Reading a nanobody's interface with a YwpF-like protein

The nanobody covers a surface of the YwpF-like protein from Priestia koreensis where a helix lies beside strands, with hydrophobic side chains among charged and polar ones. All structures and binding outcomes here are computed, and none is measured.

Target: MKTFKLVALTVVVGEENENRHPIELLDGLIINQEDGENHWTIEALVESKYVELFQELDQEKQPFTIQATITKSSNDPATFKVSVAKITVFEHTVSILLDGILLARKLSIAETILEDLISRGLEGEQLLEHFKERIHYKTIPHSK

Starting nanobody: EVQLVESGGGLVQAGGSLRLSCVASGIIIEKVIMAWYRQPPGNERDWVATIFSRTPLYADSVKGRFTVSRDNAKNTLYLQMNSLEPEDTATYYCWDFRRNIWGQGTLVTVSS

Predicted complex (target, then binder):
Amino acid sequence: MKTFKLVALTVVVGEENENRHPIELLDGLIINQEDGENHWTIEALVESKYVELFQELDQEKQPFTIQATITKSSNDPATFKVSVAKITVFEHTVSILLDGILLARKLSIAETILEDLISRGLEGEQLLEHFKERIHYKTIPHSK
Amino acid sequence: EVQLVESGGGLVQAGGSLRLSCVASGIIIEKVIMAWYRQPPGNERDWVATIFSRTPLYADSVKGRFTVSRDNAKNTLYLQMNSLEPEDTATYYCWDFRRNIWGQGTLVTVSS
Repeated sequence: MKTFKLVALTVVVGEENENRHPIELLDGLIINQEDGENHWTIEALVESKYVELFQELDQEKQPFTIQATITKSSNDPATFKVSVAKITVFEHTVSILLDGILLARKLSIAETILEDLISRGLEGEQLLEHFKERIHYKTIPHSK
Repeated sequence: EVQLVESGGGLVQAGGSLRLSCVASGIIIEKVIMAWYRQPPGNERDWVATIFSRTPLYADSVKGRFTVSRDNAKNTLYLQMNSLEPEDTATYYCWDFRRNIWGQGTLVTVSS
């Protein structure tokens, strides 16, 4: 098992992750089980007002998609397919335990940036310089 | 069939107020998680607020200025927007969280 700091958590809906719902974390951990089955566990501590959202996500035990930023805020978010494993209610906070798998990172981040820059007429050294800048900001462009 | 119809958008001066409405049919709005999103011109769709049965959730950019509520008898979701700023200019959508169903949107333009 390897344990990492969960810095940010977003629930996503839609085929291209277009409908992001950020979750305000009080604390968080993410655990790679290292079991050869690509199993990960996400623990999120949130305010009690989040209870109903995660109870809804737990309905019918259907998995859903999240994006998690791991270790530091400058890292690209990783995408997981998860389900709610446990909801533990305390006095003012709720612990949400999610179990799931890491999805392959879309290479399309780089491709999307290149297509955008090329469509703007950038070539050669200018293209390379702007591409490096865009990659360092780690943004995911949305086209629809 | 589920339909969401937003209304109440328009042109408003900075510092002003506006109330958006979302009339739902085909669902009982009291029993579902509903949200408001907005899409500024040329930008991505941003989350604004979420409501189920109790305490709403708000994006940091609108906390203290916007209030989401609903009228269960009219099956209608509201977004009260106060202290409007030019940065609030966007098309506003209501959204059924579970079904991933959007309304057509209503345009809000905040002039300086």

Numbering runs sequentially along each chain, without an antibody scheme. Every edit is to the binder, and each mutant is built from and compared with the reference, the best design so far.

Is Ile33 to Met, together with Pro56 to Thr, neutral for binding? No, it is predicted to be very detrimental. In the reference, CDR1's Ile33 rests against the target's Leu53 and Glu56, while CDR2's Pro56 only grazes target Lys49. The mutant has no reliable pose, and this pairing cannot tell us which edit is responsible.

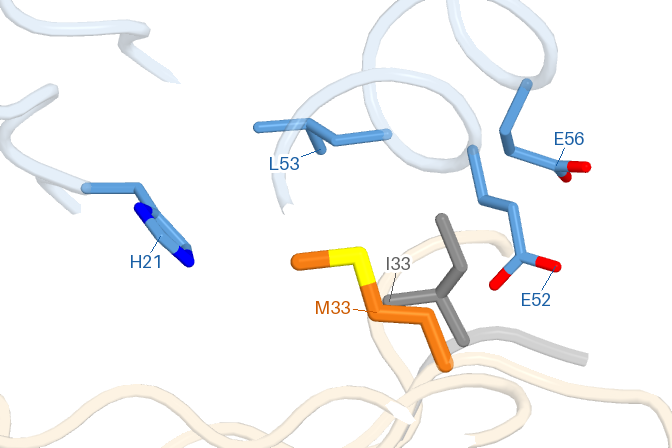
Ile33 to Met near target His21, Glu52, Leu53 and Glu56, with the old side chain gray, the new one orange and target residues blue. Throughout, dashed lines are the polar contacts of just the one model drawn; the text goes by what most predictions agree on, which may be fewer bonds.

Does Arg98 to Tyr strengthen binding? No, predicted binding gets much weaker. This CDR3 arginine forms a salt bridge with target Glu56 and a hydrogen bond with target Gln59. A stiff aromatic ring may fit poorly where a flexible chain lay, though the mutant's placement is too uncertain to check.

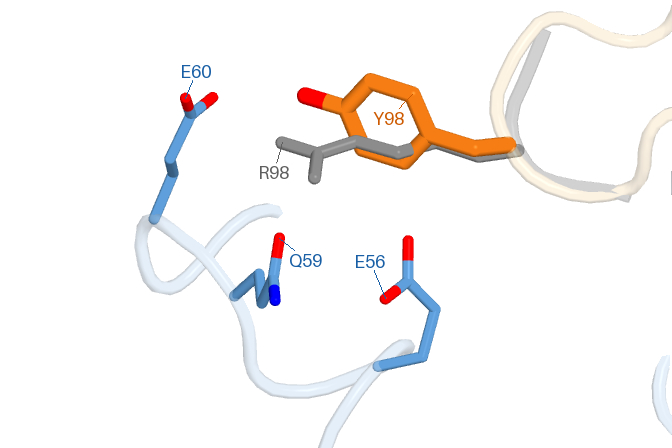
Arg98 to Tyr, laid onto the reference pose, near target Glu56, Gln59 and Glu60.

What verdict would you give Leu57 to Asn? Very unfavourable; computed binding falls sharply. The binder's Leu57, in CDR2, lies against target Lys49 and Tyr50. A small polar amide probably cannot replace that hydrophobic contact, and no dependable pose emerges.

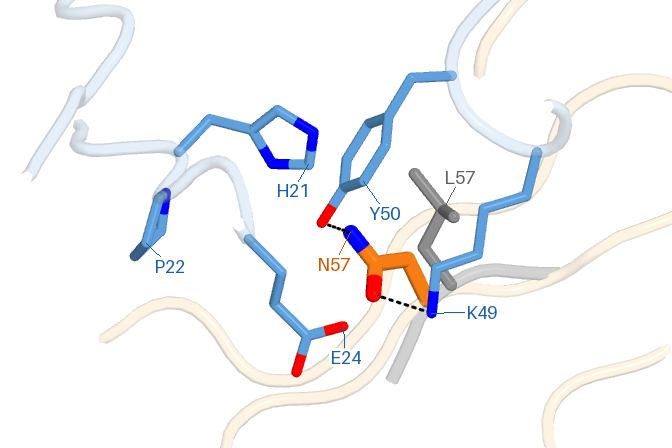
Binder Leu57 to Asn near target His21, Lys49 and Tyr50.

Is Phe97 to Leu a neutral change? No, the prediction is far worse. CDR3's Phe97 presses on the target's Leu53 and Leu57, and the mutant cannot be placed with confidence. Leucine is also hydrophobic, so the ring's size or flat shape seems to matter.

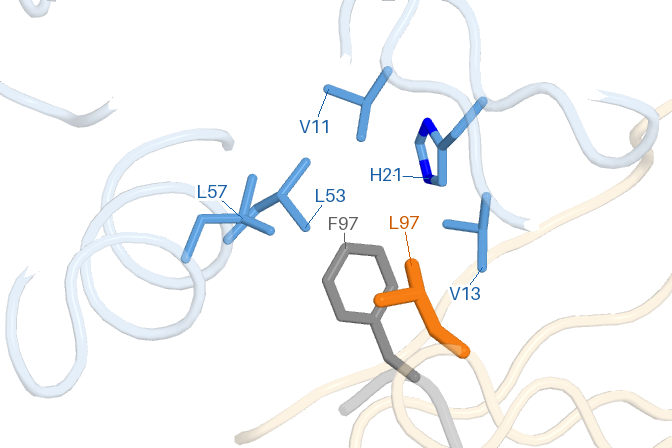
Phe97 to Leu near target Val11, Val13, Leu53 and Leu57.

Does Ile33 to Met, combined with Met34 to Leu, strengthen binding? Yes, predicted binding strengthens, and both edits enter the reference. Met33 keeps isoleucine's contacts with target Leu53 and Glu56 and also reaches Glu52, perhaps through its longer chain. Position 34 has no lasting target contact before or after, but we cannot divide the credit. Since Met33 is acceptable here, suspicion for the earlier loss shifts toward Pro56 to Thr.

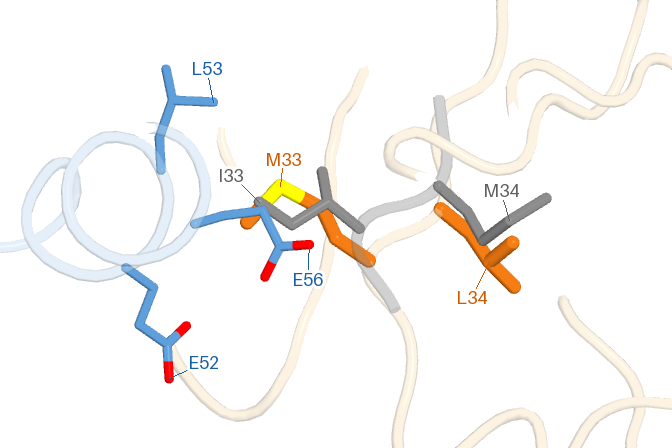
Ile33 to Met and Met34 to Leu, with target Glu52, Leu53 and Glu56.

How would you judge Val32 to Thr with Trp95 to Thr? Favourable; modelled binding goes up, and both are carried forward. CDR3's Trp95 lay on target Val13 and Asn19, whereas Thr95 has no steady contact, nor does CDR1's position 32 in either form. Binder Phe97 leaves target Leu53 and picks up Val11 and Asn19, while framework Tyr37 shifts its packing from target Asn19 to Arg20. Removing the bulky indole may let these neighbours settle onto the strands, although neither edit is tested alone.

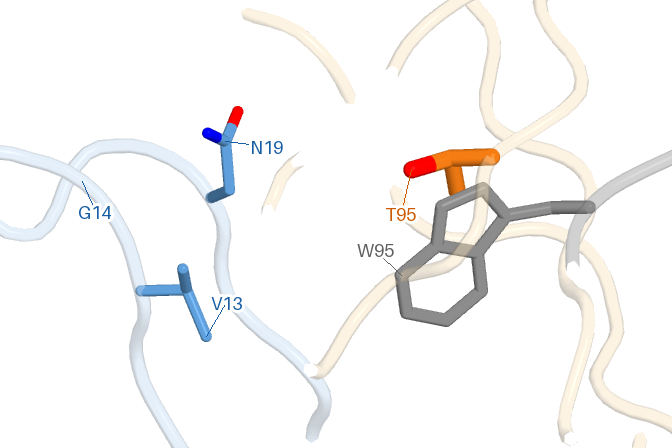
Trp95 to Thr near target Val13, Gly14 and Asn19.

Is Leu57 to Met neutral? No, it is computed to be strongly detrimental. The binder's leucine now touches target Lys49, Tyr50 and Leu53; methionine exchanges Leu53 for His21. The framework also loses Glu44's salt bridge to target Arg20 and Trp47's hydrogen bond to target His21. Hydrophobicity alone appears insufficient without leucine's branched shape.

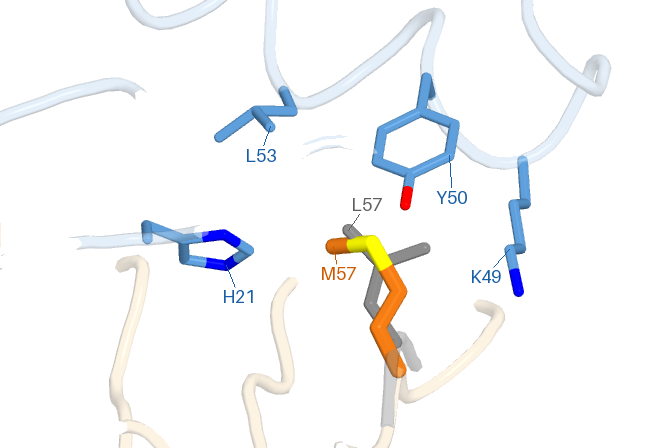
Binder Leu57 to Met near target His21, Lys49, Tyr50 and Leu53.

Does Ile29 to Leu strengthen binding? No, predicted binding gets weaker. Neither side chain at this CDR1 position holds a contact with the target. Binder Arg98 gains a salt bridge to target Glu56 but lets go of target Leu57, and binder Glu44 loses target Arg20. The effect is presumably indirect, and the contacts do not show how it arises.

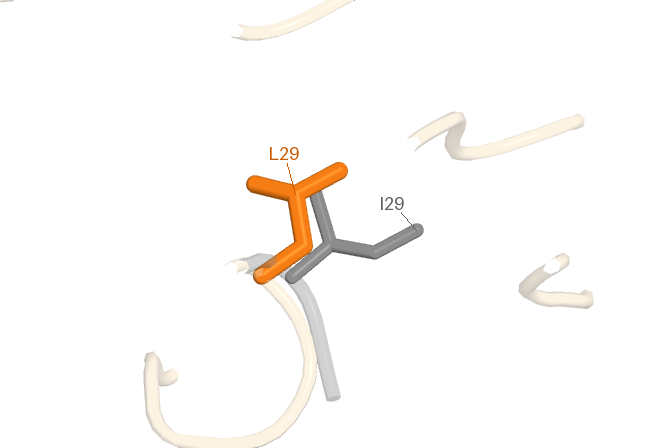
Ile29 to Leu, with no target residue close enough to draw.

What is your verdict on Phe97 to Tyr? Unfavourable; expected binding goes down. Phenylalanine sits on target Val11, Val13, Asn19 and His21. With tyrosine the binder adopts a different pose, in which Tyr97 hydrogen bonds to target Glu43, makes a backbone hydrogen bond with Lys86, and leans on Thr88 and Phe90. The added hydroxyl may be unwelcome on the original, partly hydrophobic patch.

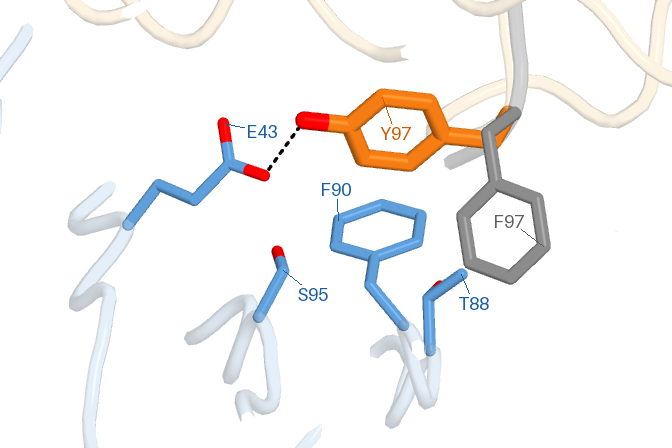
Phe97 to Tyr, with the old binder laid onto the new pose, near target Glu43, Thr88 and Phe90.

Is Arg98 to Ile neutral for binding? Yes, the prediction is about level, and the reference keeps arginine. Arg98 lies against target Leu57 and hydrogen bonds to its backbone; isoleucine instead nestles against target Glu56, Leu57 and Glu60. Binder Phe97 also trades target Val11 for Leu53. Aliphatic packing can apparently make up for the lost charge and hydrogen bond.

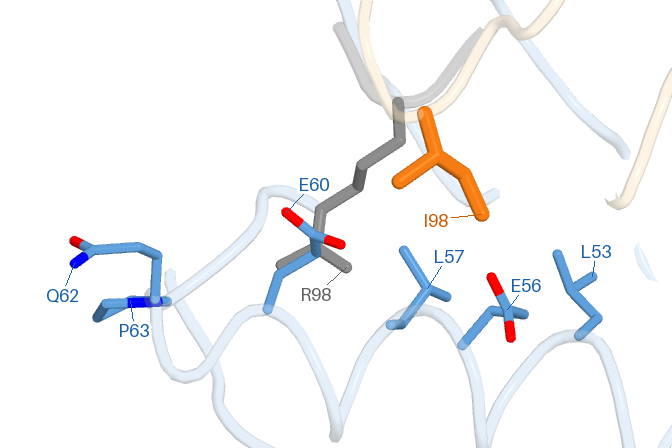
Arg98 to Ile near target Glu56, Leu57 and Glu60.

Does Arg98 to Gln strengthen binding? No, computed binding is far weaker, with no trustworthy pose. Glutamine can donate hydrogen bonds, but it may lack both arginine's reach to the backbone of target Leu57 and isoleucine's hydrophobic surface for that residue's side chain.

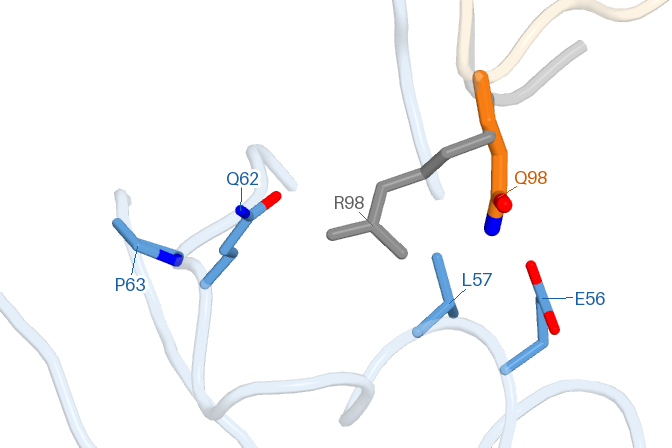
Arg98 to Gln, laid onto the reference pose, near target Glu56, Leu57 and Gln62.

How would you rate Phe97 to Tyr together with Arg98 to Tyr? Very unfavourable; predicted binding drops steeply. The edits replace both the ring on the target's strands and the arginine at target Leu57, and the modelled binder finds no secure position. Each edit scored poorly alone, and pairing them rescues neither.

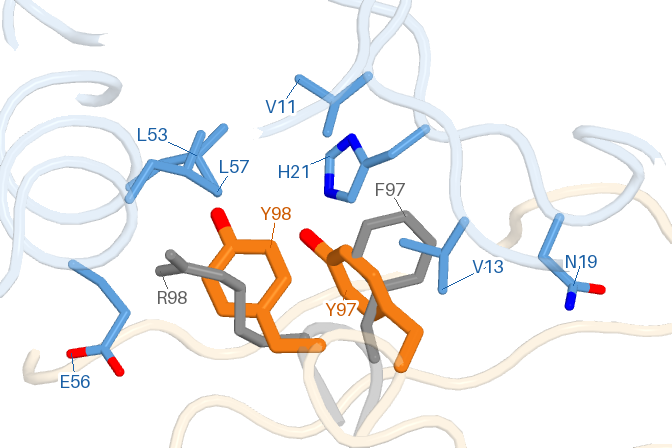
Phe97 to Tyr and Arg98 to Tyr, laid onto the reference pose, near target Val11, Val13, His21 and Leu57.

Is Met33 to Arg with Arg98 to Ser neutral? No, it is predicted to be highly detrimental, and the pose is unresolved. Arg33 would bring a charge near target Glu56, but also beside the hydrophobic Leu53 that methionine covers. Serine is probably too short to cover target Leu57 as Arg98 does. Either edit, or both, could be responsible.

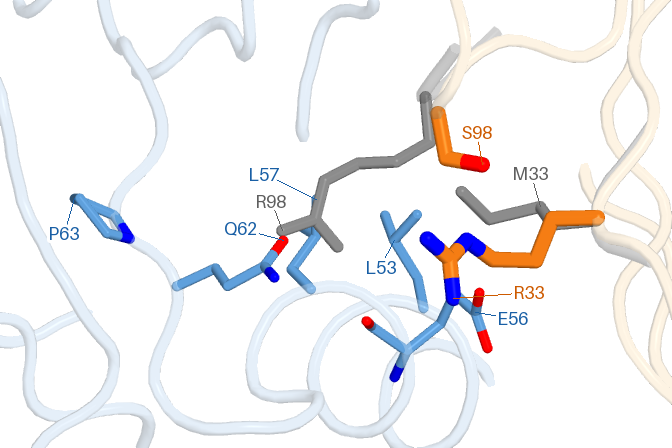
Met33 to Arg and Arg98 to Ser, laid onto the reference pose, near target Leu53, Glu56 and Leu57.

Does Phe52 to Ala strengthen binding? Yes, modelled binding strengthens, and Ala52 joins the reference. The CDR2 phenylalanine only brushes target Glu52 and Glu56, while alanine sits against Glu52. Binder Ser53 exchanges its hydrogen bond to that glutamate for one involving backbone, and binder Thr55 gains a backbone hydrogen bond to it too. Removing an underused ring plausibly lets the loop close around the carboxylate.

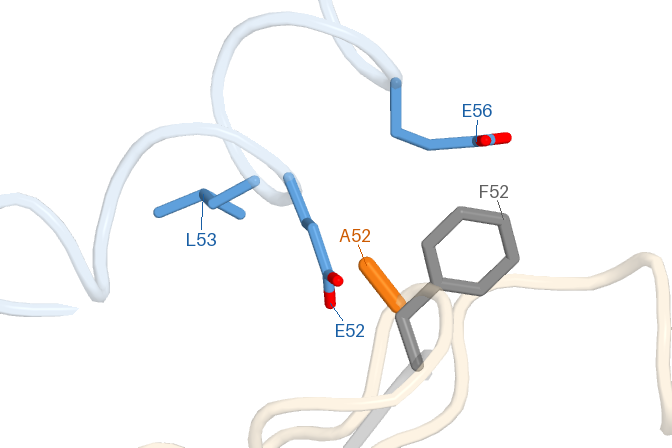
Phe52 to Ala near target Glu52, Leu53 and Glu56.

What verdict would you give Arg54 to Met with Leu57 to Thr? Unfavourable; predicted binding goes down. CDR2's position 54 keeps its backbone hydrogen bond to target Glu52. Thr57 retains target Lys49 and Tyr50 but no longer reaches Leu53, and binder Thr55 adds a hydrogen bond to target Glu52. The reduced packing may explain the decline, although losing arginine's charge near a glutamate could contribute.

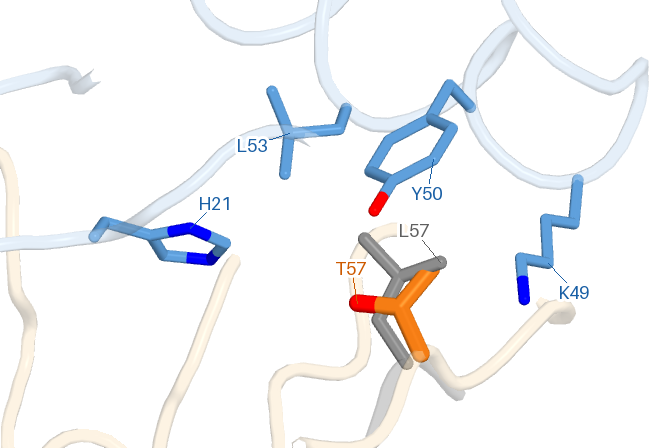
Binder Leu57 to Thr near target His21, Lys49, Tyr50 and Leu53.

Is Leu57 to Glu a neutral change? No, the computed loss is large. Glutamate forms a salt bridge with target Lys49 and hydrogen bonds with His21 and Tyr50, but gives up Leu53. As with Met57, the binder's Glu44 and Trp47 lose their polar links to target Arg20 and His21. The new bonds seem not to repay the cost of putting a charge in leucine's place.

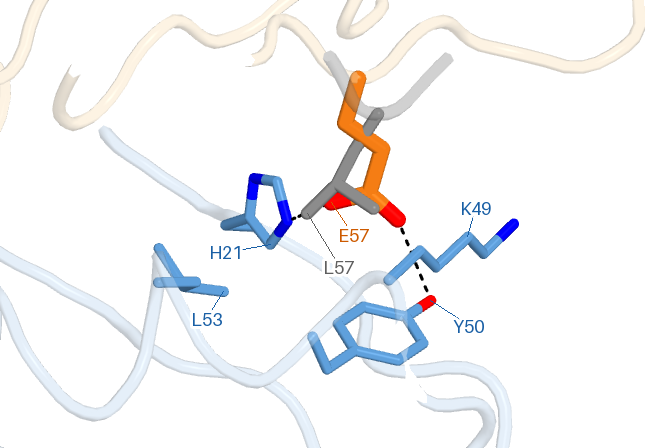
Binder Leu57 to Glu near target His21, Lys49, Tyr50 and Leu53.

The best design overall carries Val32 to Thr, Ile33 to Met, Met34 to Leu, Phe52 to Ala and Trp95 to Thr. It is predicted to bind far better than the start, with a confidently modelled interface.

Final nanobody: EVQLVESGGGLVQAGGSLRLSCVASGIIIEKTMLAWYRQPPGNERDWVATIASRTPLYADSVKGRFTVSRDNAKNTLYLQMNSLEPEDTATYYCTDFRRNIWGQGTLVTVSS

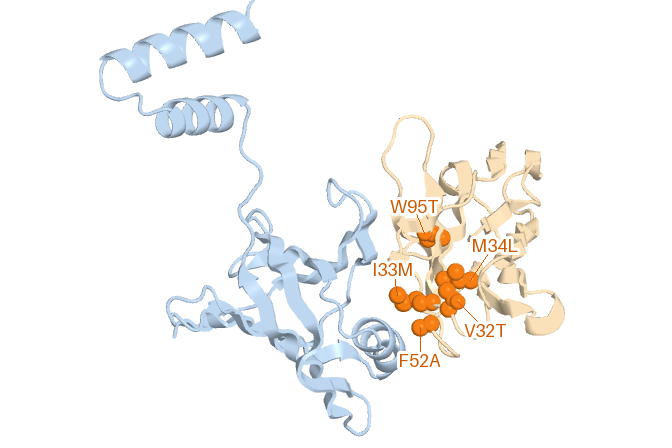
The whole final complex, target pale blue and binder pale orange, with side chains that differ from the start as orange spheres.

What does this target want from a binder? Along its helix, the predictions favor leucine at binder position 57 against target Lys49, Tyr50 and Leu53, and a hydrophobic chain such as Met33 over target Leu53 and Glu56. They favor a small residue at binder position 52, with the CDR2 backbone hydrogen bonding to target Glu52. Binder position 98 takes arginine or isoleucine against target Leu57.

On the strands, they favor Phe97 over target Val11, Val13, Asn19 and His21, with Thr95 nearby in its tested pairing with Thr32. Unedited binder residues complete the modelled interface: Tyr37 and Glu44 hold target Arg20, Trp47 and Thr50 hold His21, Asn100 and Trp102 meet Asn19, and Lys63 pairs with Glu24.

The predictions disfavor polar, charged or unbranched replacements for binder Leu57, leucine or tyrosine at 97, and tyrosine or glutamine at 98. They also favor keeping Ile29 and, less certainly, Pro56, although these make little or no contact with the target.